The target is an RNA polymerase sigma-70 factor (ECF subfamily) from Nocardia mexicana, possibly just one domain of it: MIGDVRPARHPPISELVRQLDTAAAARGDRSALAKVLRIVHHLAVRYCRARAGSPPHPRFEPDRVAHEICLAVMAAFPGARDRGRALLATFYDIAADRVAAQKHWDTTPEPPRKSAGNDGPGRRLTTQPARPPAMTTALAALPPVQREILILRVAVGLSAAQTAVATGTTVNAIRFAQHRALANLEAQMFSGR

The starting design is a 63-residue minibinder: MEKLFKLLKKYQDEDDGAQNAFQLLLYYMDGDESAKEELEEAIEKYSKKNPEFKKEYDEVKNS

At the site, the binder's first helix lies along the target helix running from Gln178 to Phe190. Its second helix meets the target's Met135 and the stretch from Arg153 to Ala155, and its third reaches the target's Arg9. All structures and binding effects here are computed estimates, which only experiments could confirm. Each variant changes the binder and is compared with its parent, the best design so far.

Problem: What happens on changing glutamine 19 to histidine and asparagine 20 to histidine?

Solution: Predicted affinity increases, and this variant becomes the parent. His19 keeps glutamine's hydrogen bonds to the target's Arg153, and His20 still rests against the target's Pro12. The binder's Gln23 gains a hydrogen bond to the backbone of target Val154. The rings may hold the second helix in a better position, but neither change is tested alone.

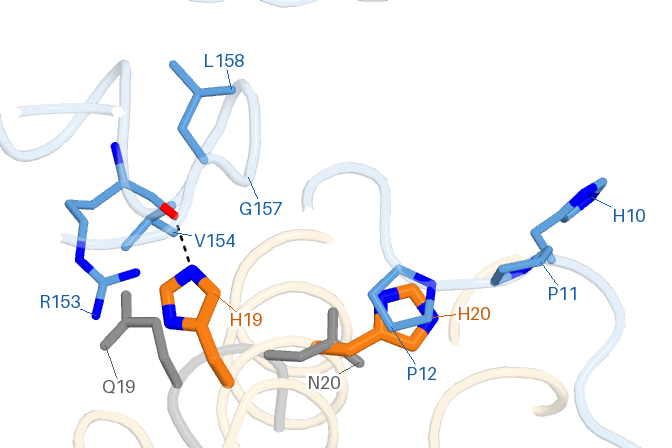
Glutamine 19 to histidine and asparagine 20 to histidine near target Pro12 and Arg153, with old side chains gray, new ones orange and target residues blue. These views use one predicted model apiece and draw its polar contacts as dashes; the text counts only contacts that most of the models share.

Problem: How does the design respond to changing lysine 9 to leucine?

Solution: It is less likely to bind, by the model. In the parent, Lys9 lies against the target's Leu182 and forms a salt bridge with its Glu186. Leucine cannot supply that charge, which is a plausible cause, although the variant's placement is too uncertain to read new contacts from.

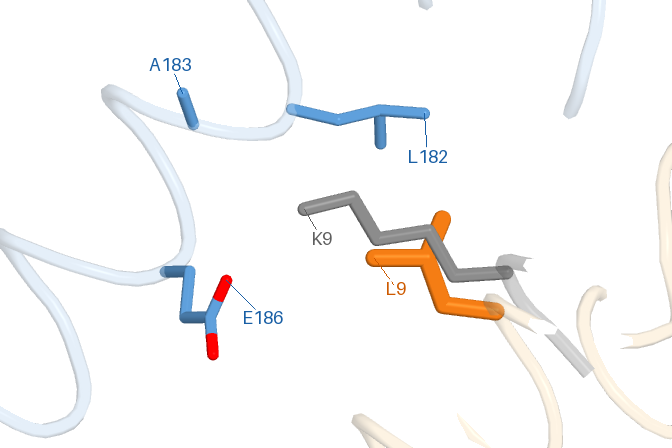
Lysine 9 to leucine, with target Leu182, Ala183 and Glu186.

Problem: One turn along the same helix, what comes of changing glutamine 12 to isoleucine?

Solution: Predicted affinity rises, and Ile12 is carried forward. A hydrogen bond to the target's Gln178 gives way to nonpolar contact with its Leu182. The binder's Asp13 now hydrogen-bonds to Gln178 instead, and its Phe5 reaches target Leu185. The design seems to gain hydrophobic contact without leaving the polar partner unattended.

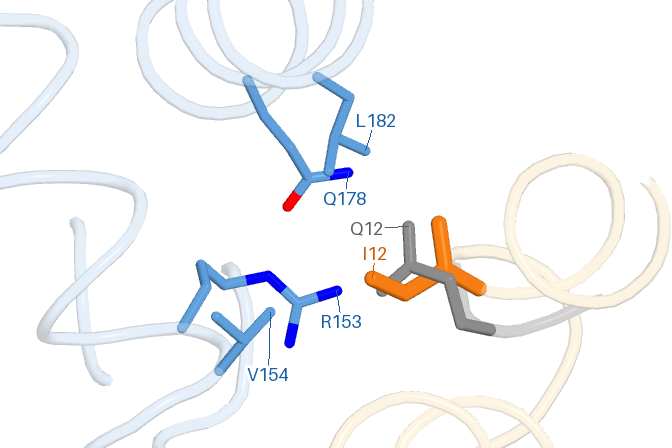
Glutamine 12 to isoleucine, with target Val154, Gln178 and Leu182.

Problem: What follows from changing aspartate 13 to tyrosine and glutamine 23 to alanine?

Solution: Predicted affinity falls sharply. Tyr13 touches the target's Gln178 but gives up the hydrogen bond to it, along with the salt bridges to target Arg153 and Arg175. Ala23 still touches target Val154 but cannot hydrogen-bond to the backbone there or at Ala155. Either loss of polar contacts could be responsible.

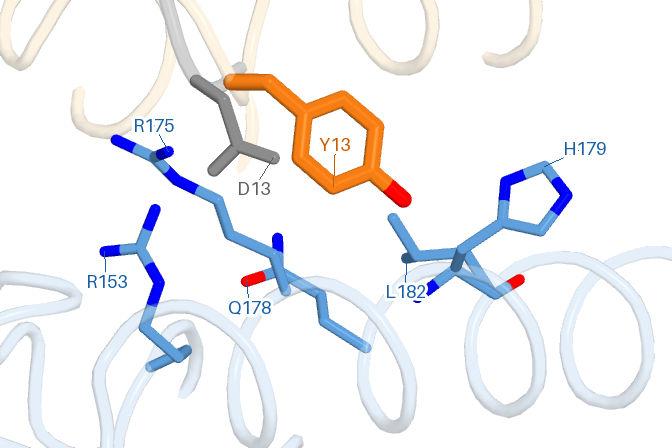
Aspartate 13 to tyrosine, with target Arg153, Arg175 and Gln178.

Problem: What if we change histidine 20 to serine, glutamine 23 to leucine and glutamate 38 to lysine?

Solution: By the model, this variant is far less likely to bind, and it cannot be placed reliably on the target. In the parent, His20 touches target Pro12, Glu38 touches target Ala8, and Gln23 hydrogen-bonds to the target backbone. Leucine cannot make such bonds, and lysine may bring positive charge near the target's Arg9, but the effects cannot be separated.

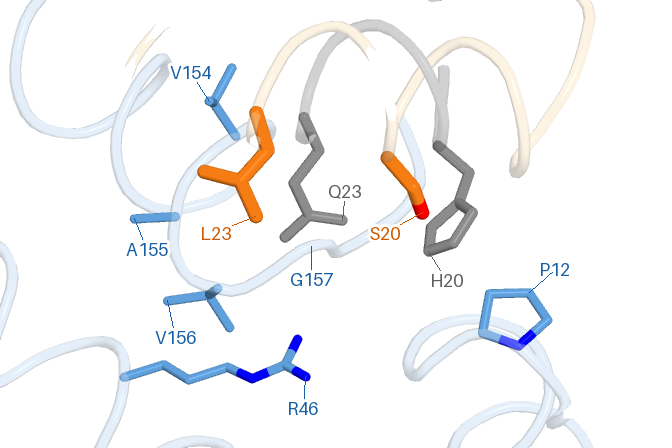
Glutamine 23 to leucine and histidine 20 to serine, with target Pro12, Val154 and Ala155.

Problem: What is the effect of changing glutamate 2 to aspartate and leucine 26 to phenylalanine?

Solution: The design is more likely to bind, by the model, and both changes stay. Asp2, like glutamate, touches the target's Phe190 and sits near the like charge of its Glu186. Phe26 keeps leucine's contacts with target Met135 and Val154 and extends to Leu139 and Ala155. Fuller coverage of this hydrophobic patch is the likelier explanation, though the changes come together.

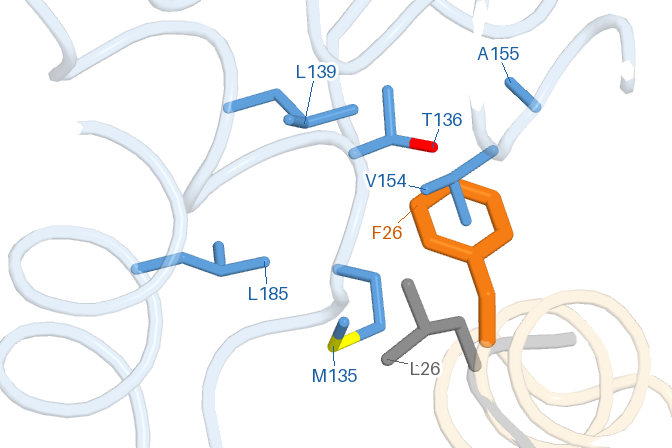
Leucine 26 to phenylalanine, with target Met135, Leu139, Val154 and Ala155.

Problem: How does the binder fare on changing phenylalanine 22 to tyrosine and phenylalanine 26 to methionine?

Solution: There is a large decrease in predicted affinity. Met26 no longer reaches the target's Leu139 or Ala155, and the binder's Met29 shifts from target Met135 to Met189. Tyr22 keeps its contacts with target Val154 and Leu182, but its hydroxyl may be costly among such nonpolar neighbors. Both changes could contribute.

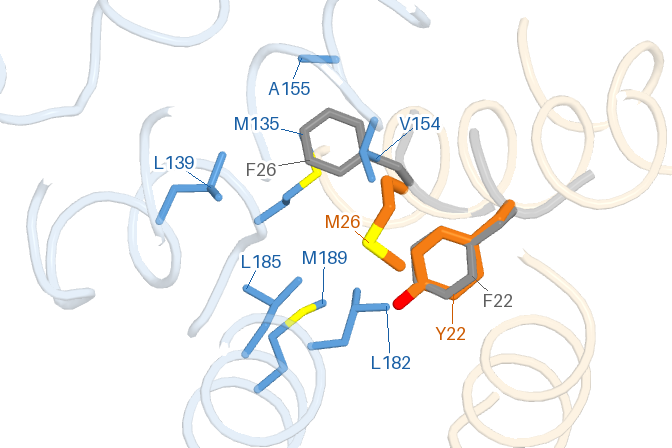
Phenylalanine 26 to methionine and phenylalanine 22 to tyrosine, with target Met135, Leu139, Val154 and Leu182.

Problem: What results from changing aspartate 2 to glutamate, phenylalanine 26 to leucine and methionine 29 to leucine?

Solution: The model makes binding much less likely. Glu2 has the same neighbors as aspartate. Leu26 picks up the target's Met189 but loses its Leu139 and Ala155, while Leu29 trades target Met135 and Phe190 for Met189. Undoing the earlier gain at positions 2 and 26 probably explains part of the drop, and the shorter side chain at 29 may add to it.

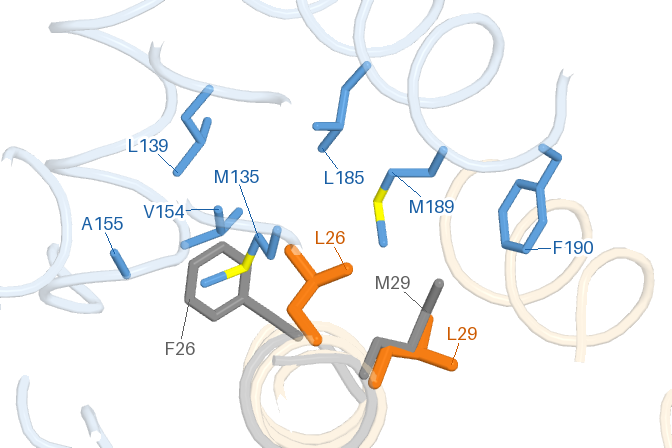
Phenylalanine 26 to leucine and methionine 29 to leucine, with target Met135, Leu139, Met189 and Phe190.

Problem: And what about changing only phenylalanine 26 to isoleucine?

Solution: Predicted affinity decreases. Ile26 holds the target's Met135 and Val154 but falls short of Leu139 and Ala155, and the binder's Met29 again moves from target Met135 to Met189. This isolated change suggests that being hydrophobic is not enough here, and that the ring's breadth matters.

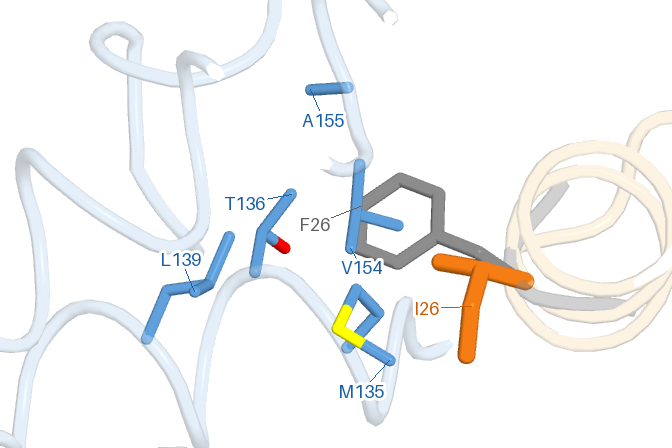
Phenylalanine 26 to isoleucine, with target Met135, Leu139, Val154 and Ala155.

Problem: What happens on changing aspartate 2 to serine, glutamate 37 to phenylalanine and glutamate 38 to glutamine?

Solution: Predicted affinity goes up, making this the new parent. Ser2 still touches the target's Phe190, without placing a negative charge beside its Glu186. Phe37 finds no lasting partner and Gln38 keeps only target Ala8, so the salt bridges from these positions to target Arg9 disappear. Relief of repulsion may outweigh those losses, but the contacts do not settle which change helps.

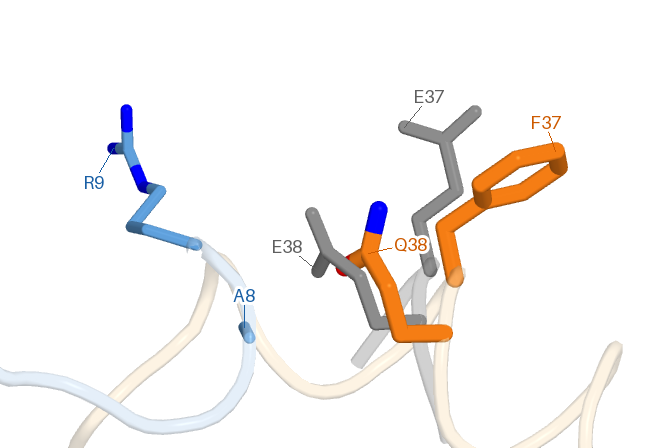
Glutamate 38 to glutamine and glutamate 37 to phenylalanine, with target Ala8 and Arg9.

Problem: Does changing serine 2 to proline matter?

Solution: Predicted affinity is about the same, so the parent keeps serine. Both residues are uncharged and both touch the target's Phe190. Proline is often tolerated at the start of a helix, where its missing backbone NH costs little.

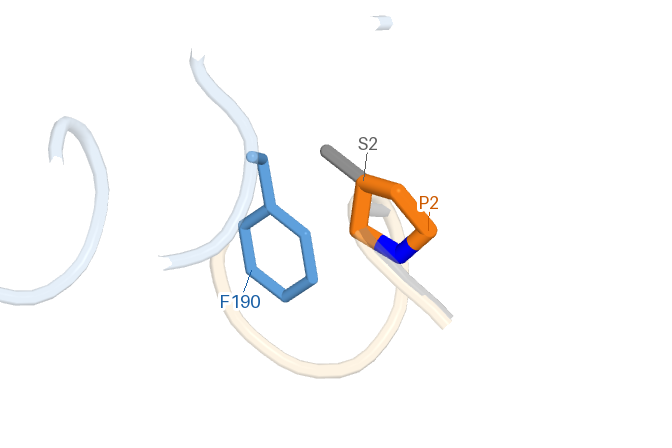
Serine 2 to proline, with target Phe190.

Problem: What does changing phenylalanine 26 to tyrosine do?

Solution: The variant is about as likely to bind as its parent, by the model, and Phe26 stays. Tyrosine covers the same target residues: Met135, Leu139, Val154 and Ala155. The ring appears to do the work, with the hydroxyl accommodated but offering no clear benefit.

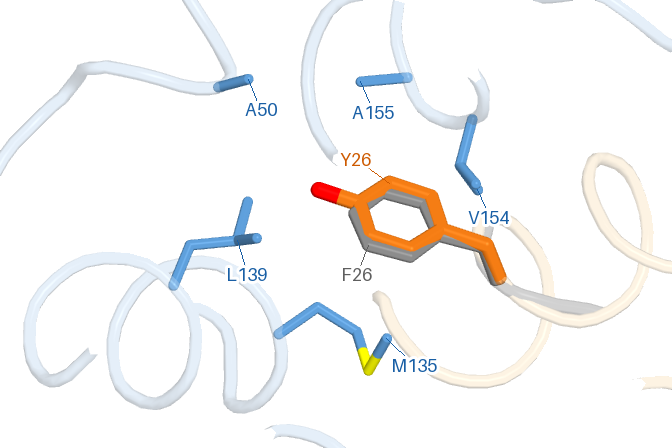
Phenylalanine 26 to tyrosine, with target Ala50, Met135, Leu139, Val154 and Ala155.

Problem: Nearby on the second helix, what comes of changing glutamine 23 to phenylalanine?

Solution: Predicted affinity drops. In this parent, Gln23 touches the target's Pro7 and hydrogen-bonds to the backbone of its Val154, Ala155 and Val156. Phe23 instead leans against target His10, Arg46, Ala155 and Gly157. That new surface evidently does not repay the lost bonds, perhaps because backbone polar groups are left without a partner.

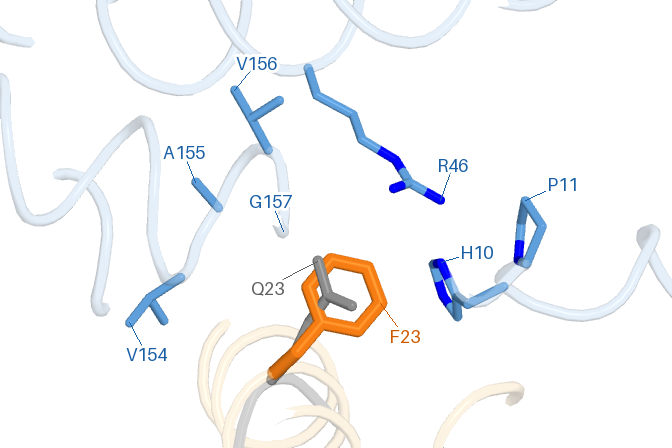
Glutamine 23 to phenylalanine, with target His10, Arg46, Ala155 and Gly157.

Problem: What if we change glutamine 23 to leucine and methionine 29 to asparagine?

Solution: Binding becomes less likely, by the model. Leu23 touches the target's Pro7 and Val154 but makes no hydrogen bonds to its backbone. The shorter, polar Asn29 leaves target Met135 and Phe190 for Met189. The result fits a need for glutamine's amide at 23, though position 29 may share the cost.

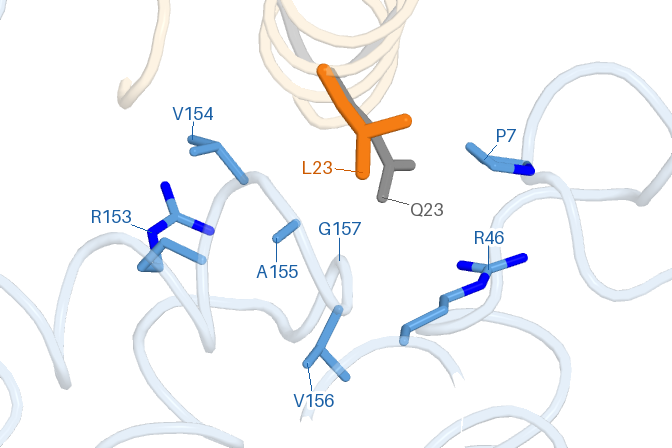
Glutamine 23 to leucine, with target Pro7, Val154, Ala155 and Val156.

Problem: How does the design respond to changing aspartate 13 to glycine and phenylalanine 26 to tyrosine?

Solution: Predicted affinity decreases. Tyr26 keeps the ring's contacts and made little difference alone, which points to Gly13. It gives up the salt bridge to the target's Arg153, the hydrogen bond to its Gln178 and the contact with its Arg175. Glycine may also loosen the helix.

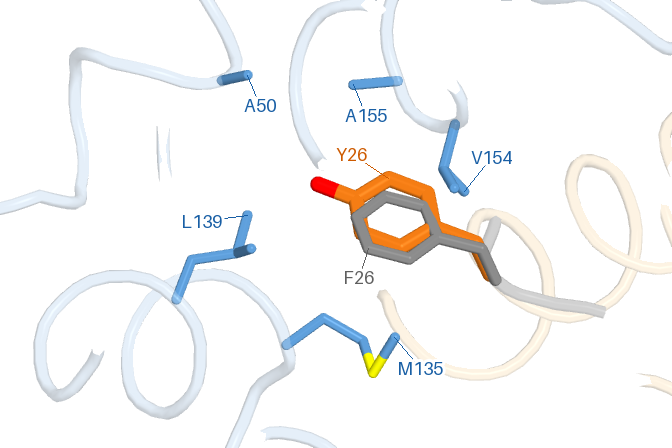
Phenylalanine 26 to tyrosine, with target Met135, Leu139, Val154 and Ala155.

Problem: What is the effect of changing phenylalanine 5 to glutamate and aspartate 13 to glutamate?

Solution: The variant is far less likely to bind, by the model. Glu13 preserves aspartate's interactions. Glu5, however, loses the ring's contacts with the target's Leu185, Glu186 and Phe190 and puts a negative charge near Glu186. The binder's Ser2 and Ile12 also lose their contacts, so position 5 is the likelier cause, although it is not tested alone.

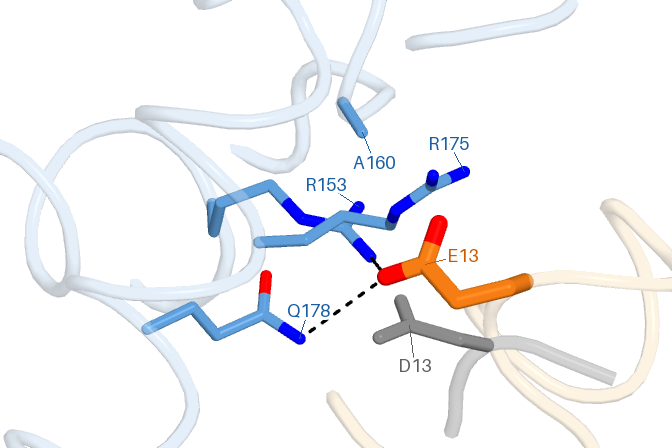
Aspartate 13 to glutamate, with target Arg153, Arg175 and Gln178.

The best design overall carries Ser2, Ile12, His19, His20, Phe26, Phe37 and Gln38. Its predicted affinity is far higher than that of the starting design, and its interface is modelled with confidence: MSKLFKLLKKYIDEDDGAHHAFQLLFYYMDGDESAKFQLEEAIEKYSKKNPEFKKEYDEVKNS

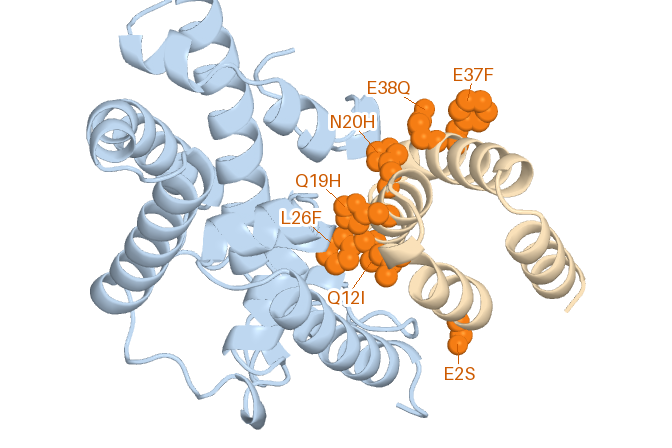
The final complex, with the target pale blue, the binder pale orange and side chains that differ from the start as orange spheres.

Against this target, the predictions favor a hydrophobic contact surface flanked by well-matched polar groups. Binder position 26 does best with an aromatic ring, phenylalanine or tyrosine, spanning the target's Met135, Leu139, Val154 and Ala155. Isoleucine at 12 suits the target's Leu182. Phenylalanines at 5 and 22 and methionine at 29 complete the nonpolar surface, though their replacements appear only alongside other changes.

Among the polar positions, the predictions favor lysine at 9 facing the target's Glu186, an acid at 13 for its Arg153 and Gln178, and glutamine at 23 to hydrogen-bond to its backbone from Val154 to Val156. Histidines at 19 and 20 are favored as a pair, and serine or proline serves at 2. The changes to avoid are aliphatic side chains at 26, nonpolar replacements at 9 or 23, loss of the acid at 13 and, probably, negative charge beside the target's Glu186.